# Side-chain changes in a nanobody against a CBM6 domain-containing protein

The target is a bacterial CBM6 domain-containing protein.

Target sequence: MPILSDFVVIQGDVNRRVGDGAILWEKNFPTGGHNGQYGILMLMIKGLTVAQKDVDVKINNKSVGKIFRYEGANANHWFTQIINIGPNILKNNGTNELQIEAVDYVGGGSDHFDDFYLRDVVCFFSQST

Starting nanobody, numbered sequentially along the chain: QVQLQESGGGLVQPGGSLRLSCAASGFTVSDAPMSWVRQAPGEGREWVSSISPLSGKTFYAKSVKGRFTIARDNVKNTLYLLMDSLKSDDTAVYYCAKMDPVEYSSIYSWGQGTQVTVSS

The two are predicted to dock like this:
Amino acid sequence: MPILSDFVVIQGDVNRRVGDGAILWEKNFPTGGHNGQYGILMLMIKGLTVAQKDVDVKINNKSVGKIFRYEGANANHWFTQIINIGPNILKNNGTNELQIEAVDYVGGGSDHFDDFYLRDVVCFFSQST
Amino acid sequence: QVQLQESGGGLVQPGGSLRLSCAASGFTVSDAPMSWVRQAPGEGREWVSSISPLSGKTFYAKSVKGRFTIARDNVKNTLYLLMDSLKSDDTAVYYCAKMDPVEYSSIYSWGQGTQVTVSS
């Protein structure tokens, strides 16, 4: 049986800042004809360096993976990161909610978030034939 | 044009309550992250509370958690800060802020502020 795939662009080439003043970044996105199988979330990240832990990514209020901190000296590089979305997370024919919440930075205590940027957020998913 | 106008400040006794309002125009309050920020005399600005646009999830600074409540009314296009159990340390000018995060212009749009004074 052939498997069809589709994608949805959740965030295009406009940078979005997550951190102080914008603690929770969230977007709705549709998945039509999704067959309940896995998906892939692709996103570009810059500037996540001093957070106390990797940033959790939730779809439909379920954790699907993490955005990893960049440990190099240059925080201004864009890196593509990929998160595998497990089965039964994406809706078969409906609207999903993507949430990414900032994390406190090392040595800053609560209320001081590590600012980072994201763009080019794309979800790939399988469809029924 | 984005405009924010705070109101509802005043003089209250310790332990008292106030409700701040922020009337928004030029955008819908549920379409952007919204925050309350305060500035005490001689201090820098301090983040107080935020509400996320889509889910309405709320966040609070440690110093106000359990005492303050952020809320919004999408029909009136207004943001609120409900302040209970006020302390002298809460004396400040309170600002309503809208965040438009883009790489080259991470800007808050700010109102003019409303003064809250808690008499000691």

All structures and binding changes described here are computational predictions, not experimental observations.

## Trial 1: Ser52 to Asp, Ser55 to Met, Pro101 to Leu

After these changes, the binder is predicted to bind more loosely than the starting design, which remains the running best. Beforehand, both CDR2 serines hydrogen-bond to target Glu26, and Ser55 also to target Gln99. The variant cannot be placed reliably, but Asp52 may repel Glu26, and Met55 lacks the bonding hydroxyl.

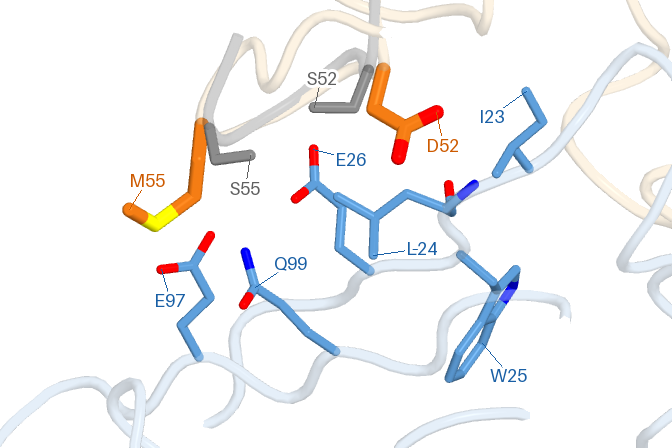
Ser55 to Met and Ser52 to Asp, overlaid on the earlier pose, with old side chains gray, new ones orange and target residues, including Glu26 and Gln99, blue. Dashes in these pictures mark polar contacts in a single prediction; the description keeps to bonds found in a majority of the models.

## Trial 2: Pro33 to Tyr, Pro101 to Asp, Ser106 to Phe

In brief, predicted binding is far better. Three residues that only graze the target give way to substantial contacts. In CDR1, Tyr33 rests on target Ala22 and hydrogen-bonds to the Ile23 backbone. In CDR3, Asp101 forms a salt bridge with target Arg16, while Phe106 covers target Arg17, Gly21 and Ala22. The rings plausibly fill space over small target residues, although no change can be credited alone. All three are carried forward.

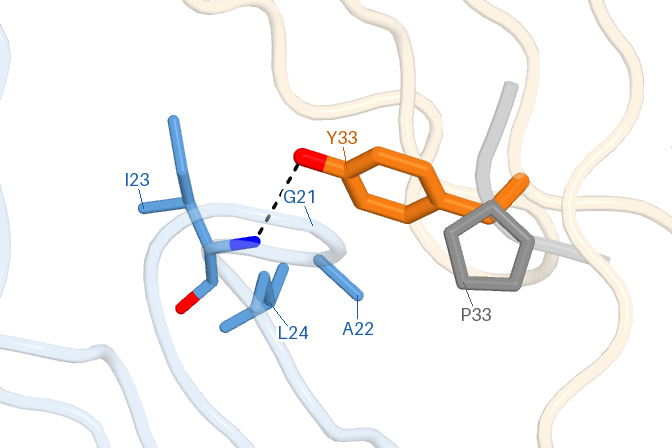
Pro33 to Tyr beside target Gly21, Ala22, Ile23 and Leu24.

## Trial 3: Leu54 to Arg

This change greatly loosens the binder's predicted grip. Leu54 in CDR2 lies against target Glu26 and Lys27, and its backbone hydrogen-bonds to Glu26. No dependable pose emerges with arginine. Although it could pair with the glutamate, its length and its charge near Lys27 may disturb the fit.

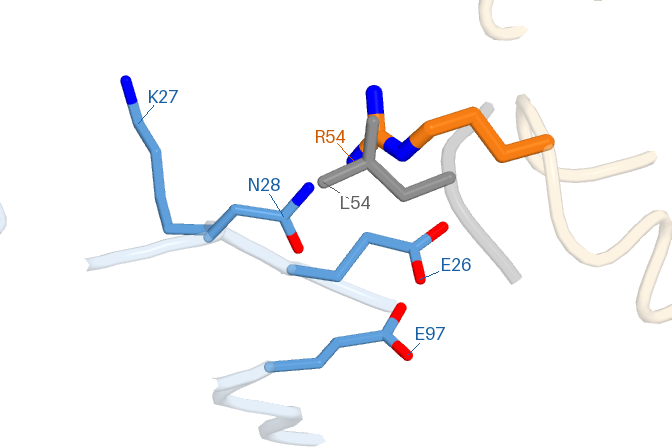
Leu54 to Arg near target Glu26, Lys27, Asn28 and Glu97.

## Trial 4: Tyr33 to Glu, Tyr104 to Ile, Phe106 to Tyr

This combination is a large predicted loss for binding, and its pose is uncertain. Tyr104 in CDR3 has little contact to lose, whereas Tyr33 and Phe106 both lie against target Ala22. Replacing a ring with a carboxylate beside that nonpolar residue may be costly, though the change is not tested alone.

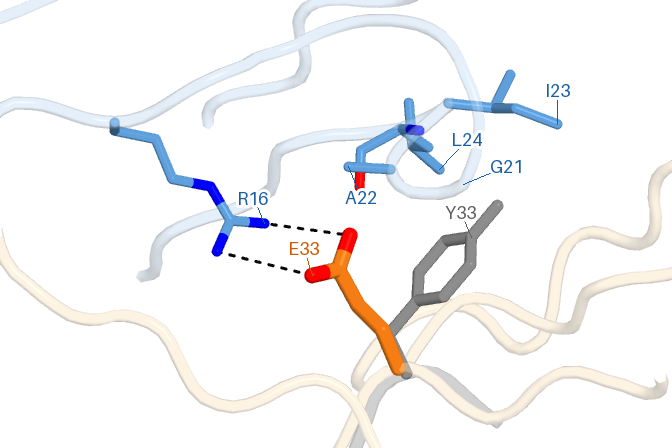
Tyr33 to Glu near target Gly21, Ala22 and Ile23.

## Trial 5: Asp101 to Trp

The Trp101 variant is predicted to be a stronger binder than the running best. It gives up the salt bridge and backbone hydrogen bond to target Arg16, but spreads across target Arg16, Arg17 and Trp25. An indole suits both arginine and aromatic neighbors, and the broader contact apparently outweighs the lost bonds and a new like-charge approach between binder Lys57 and target Lys58. Trp101 is carried forward.

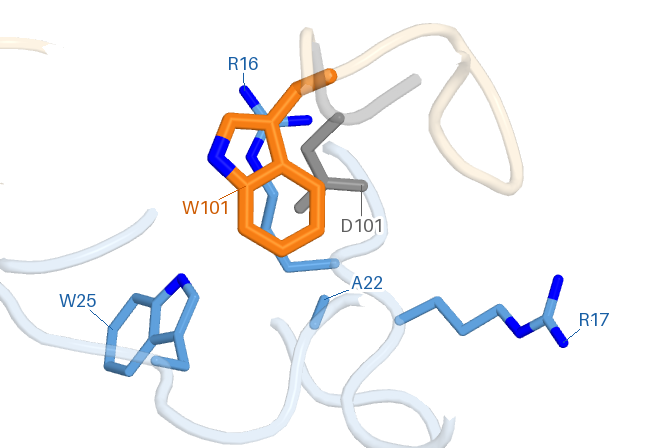
Asp101 to Trp beside target Arg16, Arg17, Ala22 and Trp25.

## Trial 6: Trp101 to Thr, Val102 to Leu, Phe106 to Tyr

Against the running best, these changes are predicted to leave a poorer binder. Leu102 meets target Arg16, and Tyr106 hydrogen-bonds to target Asp115 and the backbone from Gly19 to Gly21. However, Thr101 only brushes the surface, and binder Tyr108 loses its hold on target Gly21. The new polar contacts seem not to repay the lost aromatic packing.

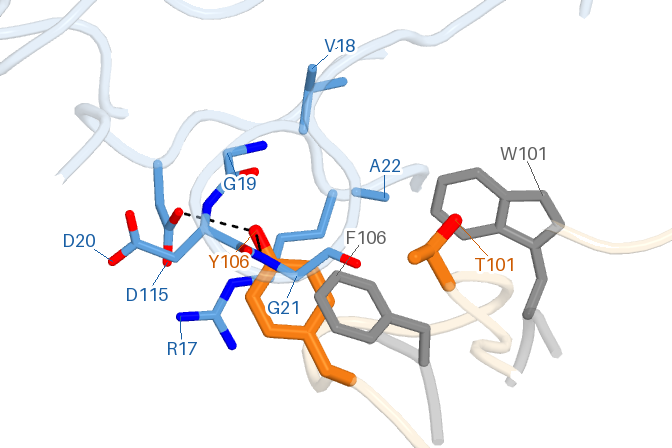
Phe106 to Tyr and Trp101 to Thr, with target Arg17 through Ala22 and Asp115.

## Trial 7: Ser55 to Tyr, Phe59 to Leu, Trp101 to Phe

After these changes, the binder is expected to bind far more loosely. The new contacts cannot be assigned with confidence. Tyrosine may be too bulky where Ser55 bonds to target Glu26 and Gln99. The other changes shrink both the ring at binder position 101 and the side chain covering target Ile23, Leu24 and Glu101.

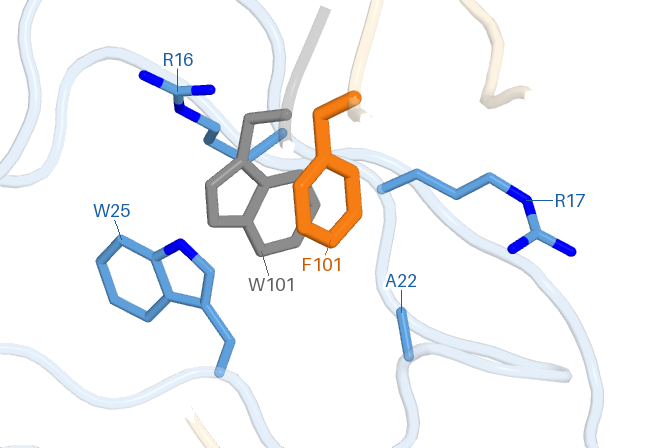
Trp101 to Phe near target Arg16, Arg17 and Trp25.

## Trial 8: Ser52 to Val, Leu54 to His, Ser105 to Glu

The prediction, in short, is far worse, with no reliable pose. Valine cannot reproduce the hydrogen bond from Ser52 to target Glu26, and histidine puts a polar ring where Leu54 packs. Ser105 hydrogen-bonds to target Arg17, and any attraction that glutamate offers there fails to rescue the combination.

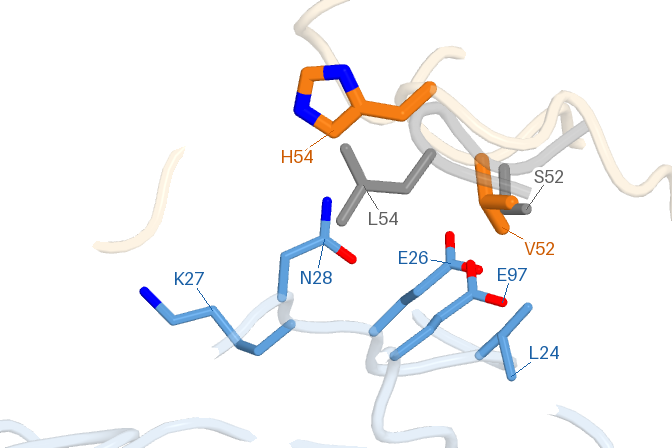
Leu54 to His and Ser52 to Val near target Leu24, Glu26 and Lys27.

## Trial 9: Phe106 to Leu

This single change loosens the binder's modelled grip. Leucine still touches target Arg17, Gly21 and Ala22, and binder Trp101 gains a hydrogen bond to the Arg17 backbone, so the contacts alone do not explain the loss. A flat ring may cover this patch more closely than a branched side chain.

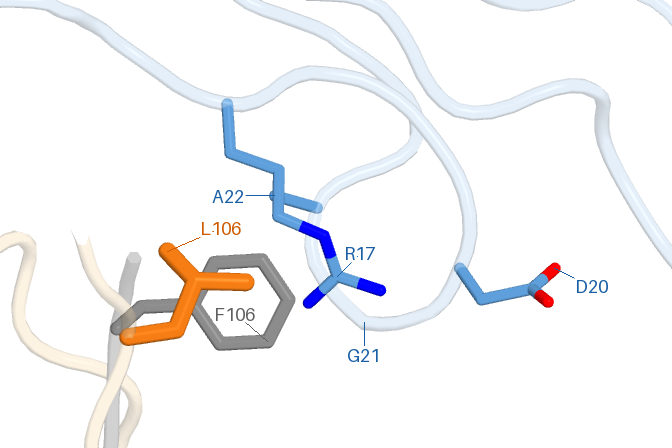
Phe106 to Leu beside target Arg17, Asp20, Gly21 and Ala22.

## Trial 10: Phe59 to Asp, Trp101 to Tyr, Tyr104 to Ala

Together these changes are a large loss for computed binding. The variant's placement is unresolved, but Asp59 would remove a ring from target Ile23 and Leu24 and bring negative charge toward target Glu101. The smaller side chains at binder positions 101 and 104 may also contribute.

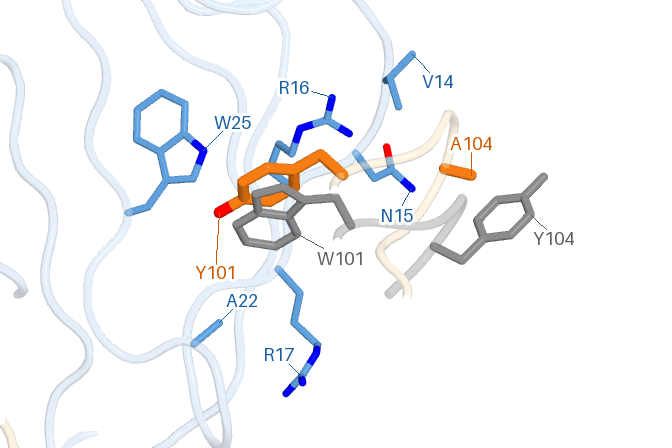
Trp101 to Tyr and Tyr104 to Ala near target Asn15, Arg16, Arg17 and Trp25.

## Trial 11: Met99 to Val

The Val99 variant is about equal to the running best in predicted binding. Either side chain at this CDR3 position only skims target Gly21 and Ala22. Shifts elsewhere may cancel out: binder Glu103 reaches target Val14 and Asn15, and Trp101 bonds to the target Arg17 backbone, while Tyr108 leaves target Gly21. Met99 is retained.

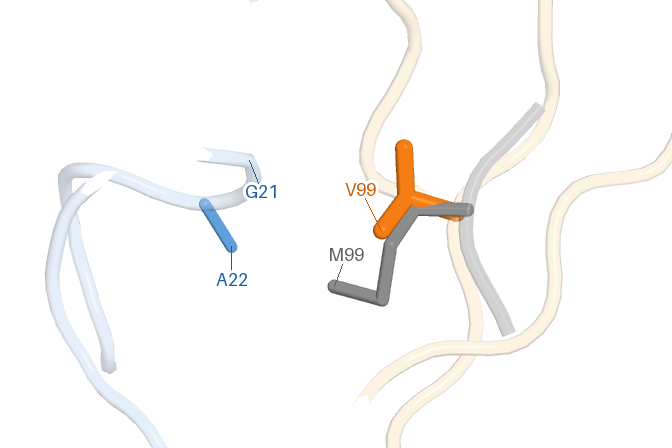
Met99 to Val beside target Gly21 and Ala22.

## Trial 12: Ser52 to Trp, Leu54 to Asn, Tyr104 to Leu

Relative to the running best, these changes are predicted to give a much poorer binder. Ser52 sits against target Leu24 and bonds to Glu26, in a space probably too small for tryptophan. Asn54 also offers less nonpolar surface than leucine. Without a trustworthy pose, both explanations are tentative.

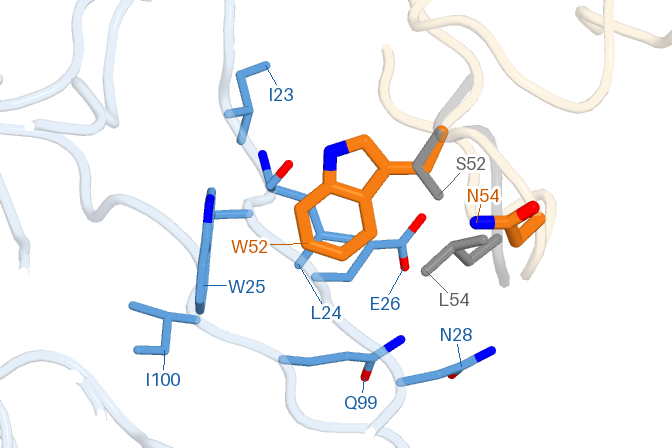
Ser52 to Trp and Leu54 to Asn, overlaid on the earlier pose near target Leu24, Glu26 and Asn28.

## Trial 13: Met99 to Thr, Phe106 to Tyr, Tyr108 to Gln

After these changes, the binder is predicted to bind more loosely. Thr99 and Tyr106 each hydrogen-bond to the backbone of target Gly21. However, Gln108 loses the packing and hydrogen bond that Tyr108 makes there, and Tyr106 lacks phenylalanine's contact with target Ala22. Added hydrogen bonds again appear not to replace packing.

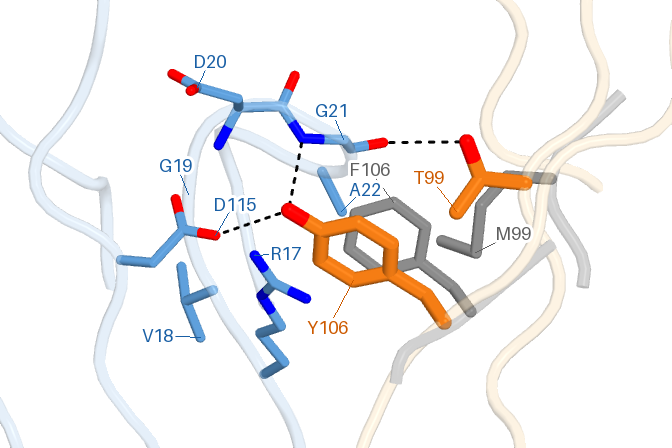
Phe106 to Tyr and Met99 to Thr, with target Arg17 through Ala22 and Asp115.

## Trial 14: Pro53 to Tyr, Trp101 to Tyr, Tyr108 to Glu

In a word, predicted binding is worse. Tyr53 adds packing and hydrogen bonds at target Glu26. Tyr101 keeps target Arg16 and Trp25 but trades Arg17 for Ala22, and Glu108 makes no lasting contact. The CDR3 losses plausibly outweigh the added CDR2 contacts.

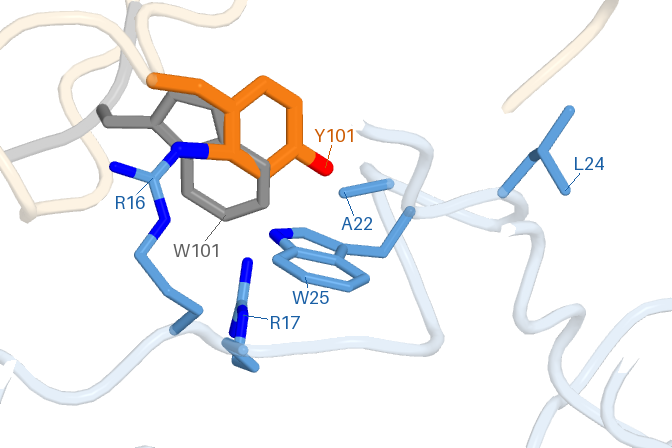
Trp101 to Tyr near target Arg16, Arg17, Ala22 and Trp25.

## Trial 15: Tyr33 to Lys, Ser55 to Asp, Tyr104 to Asn

These changes sharply loosen the predicted grip, and no convincing pose is found. Lys33 removes the ring from target Ala22, while Asp55 would face target Glu26 with a like charge in place of a hydrogen-bond donor. Either could matter more than the faint contacts of Tyr104.

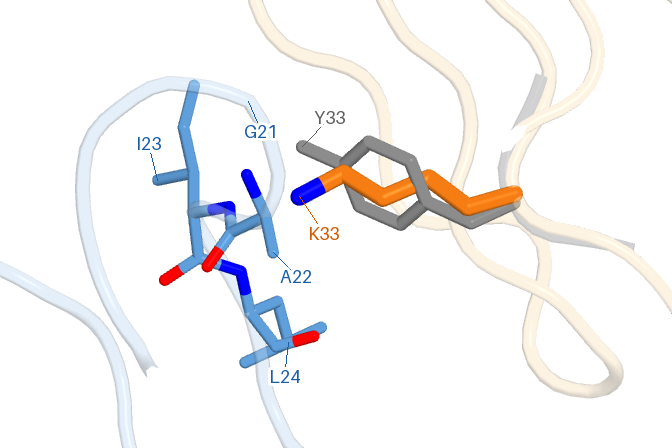
Tyr33 to Lys, overlaid on the earlier pose near target Gly21 through Leu24.

## Trial 16: Tyr33 to His, Ser55 to Asn, Ser105 to Lys

This set is a large predicted loss for binding, and its geometry is uncertain. His33 offers target Ala22 a smaller ring, and Asn55 may not match serine's fit at target Glu26 and Gln99. Lys105 would replace a hydrogen bond to target Arg17 with possible repulsion.

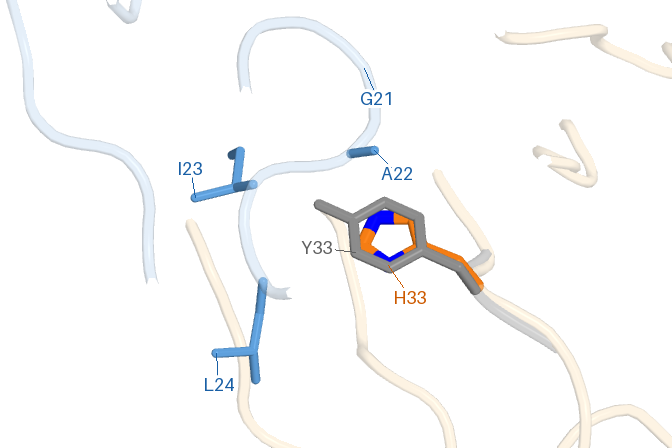
Tyr33 to His, overlaid on the earlier pose near target Gly21 through Leu24.

## Pro33 to Tyr, Pro101 to Trp and Ser106 to Phe combined

The overall best design comes from trial 5. It is predicted to bind far better than the start, with moderate confidence in the modelled interface.

Final sequence: QVQLQESGGGLVQPGGSLRLSCAASGFTVSDAYMSWVRQAPGEGREWVSSISPLSGKTFYAKSVKGRFTIARDNVKNTLYLLMDSLKSDDTAVYYCAKMDWVEYSFIYSWGQGTQVTVSS

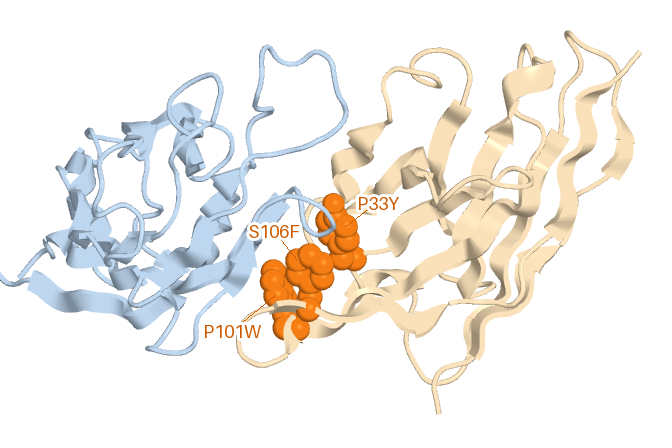
The whole final complex, with the target pale blue, the binder pale orange and side chains that differ from the start as orange spheres.

The predictions favor aromatic side chains over the target surface from Arg16 to Trp25: Trp101 against the arginines and Trp25, Phe106 over Arg17, Gly21 and Ala22, Tyr33 on Ala22, and Tyr108 on Gly21. Single changes support Trp over Asp at 101 and Phe over Leu at 106, while the evidence for 33 and 108 comes only from combinations. Position 99 tolerates valine.

They also favor leaving CDR2 intact, with small hydroxyl side chains at 52 and 55 for target Glu26, leucine at 54, and phenylalanine at 59 over target Ile23 and Leu24. Binder Trp47, Lys57 and Lys62 make contacts too, but are untested. The predictions disfavor arginine at 54 and, judging from combined changes, bulky or acidic residues at 52 and 55, charged residues at 33, 59 and 105, and trading aromatic packing for extra hydrogen bonds.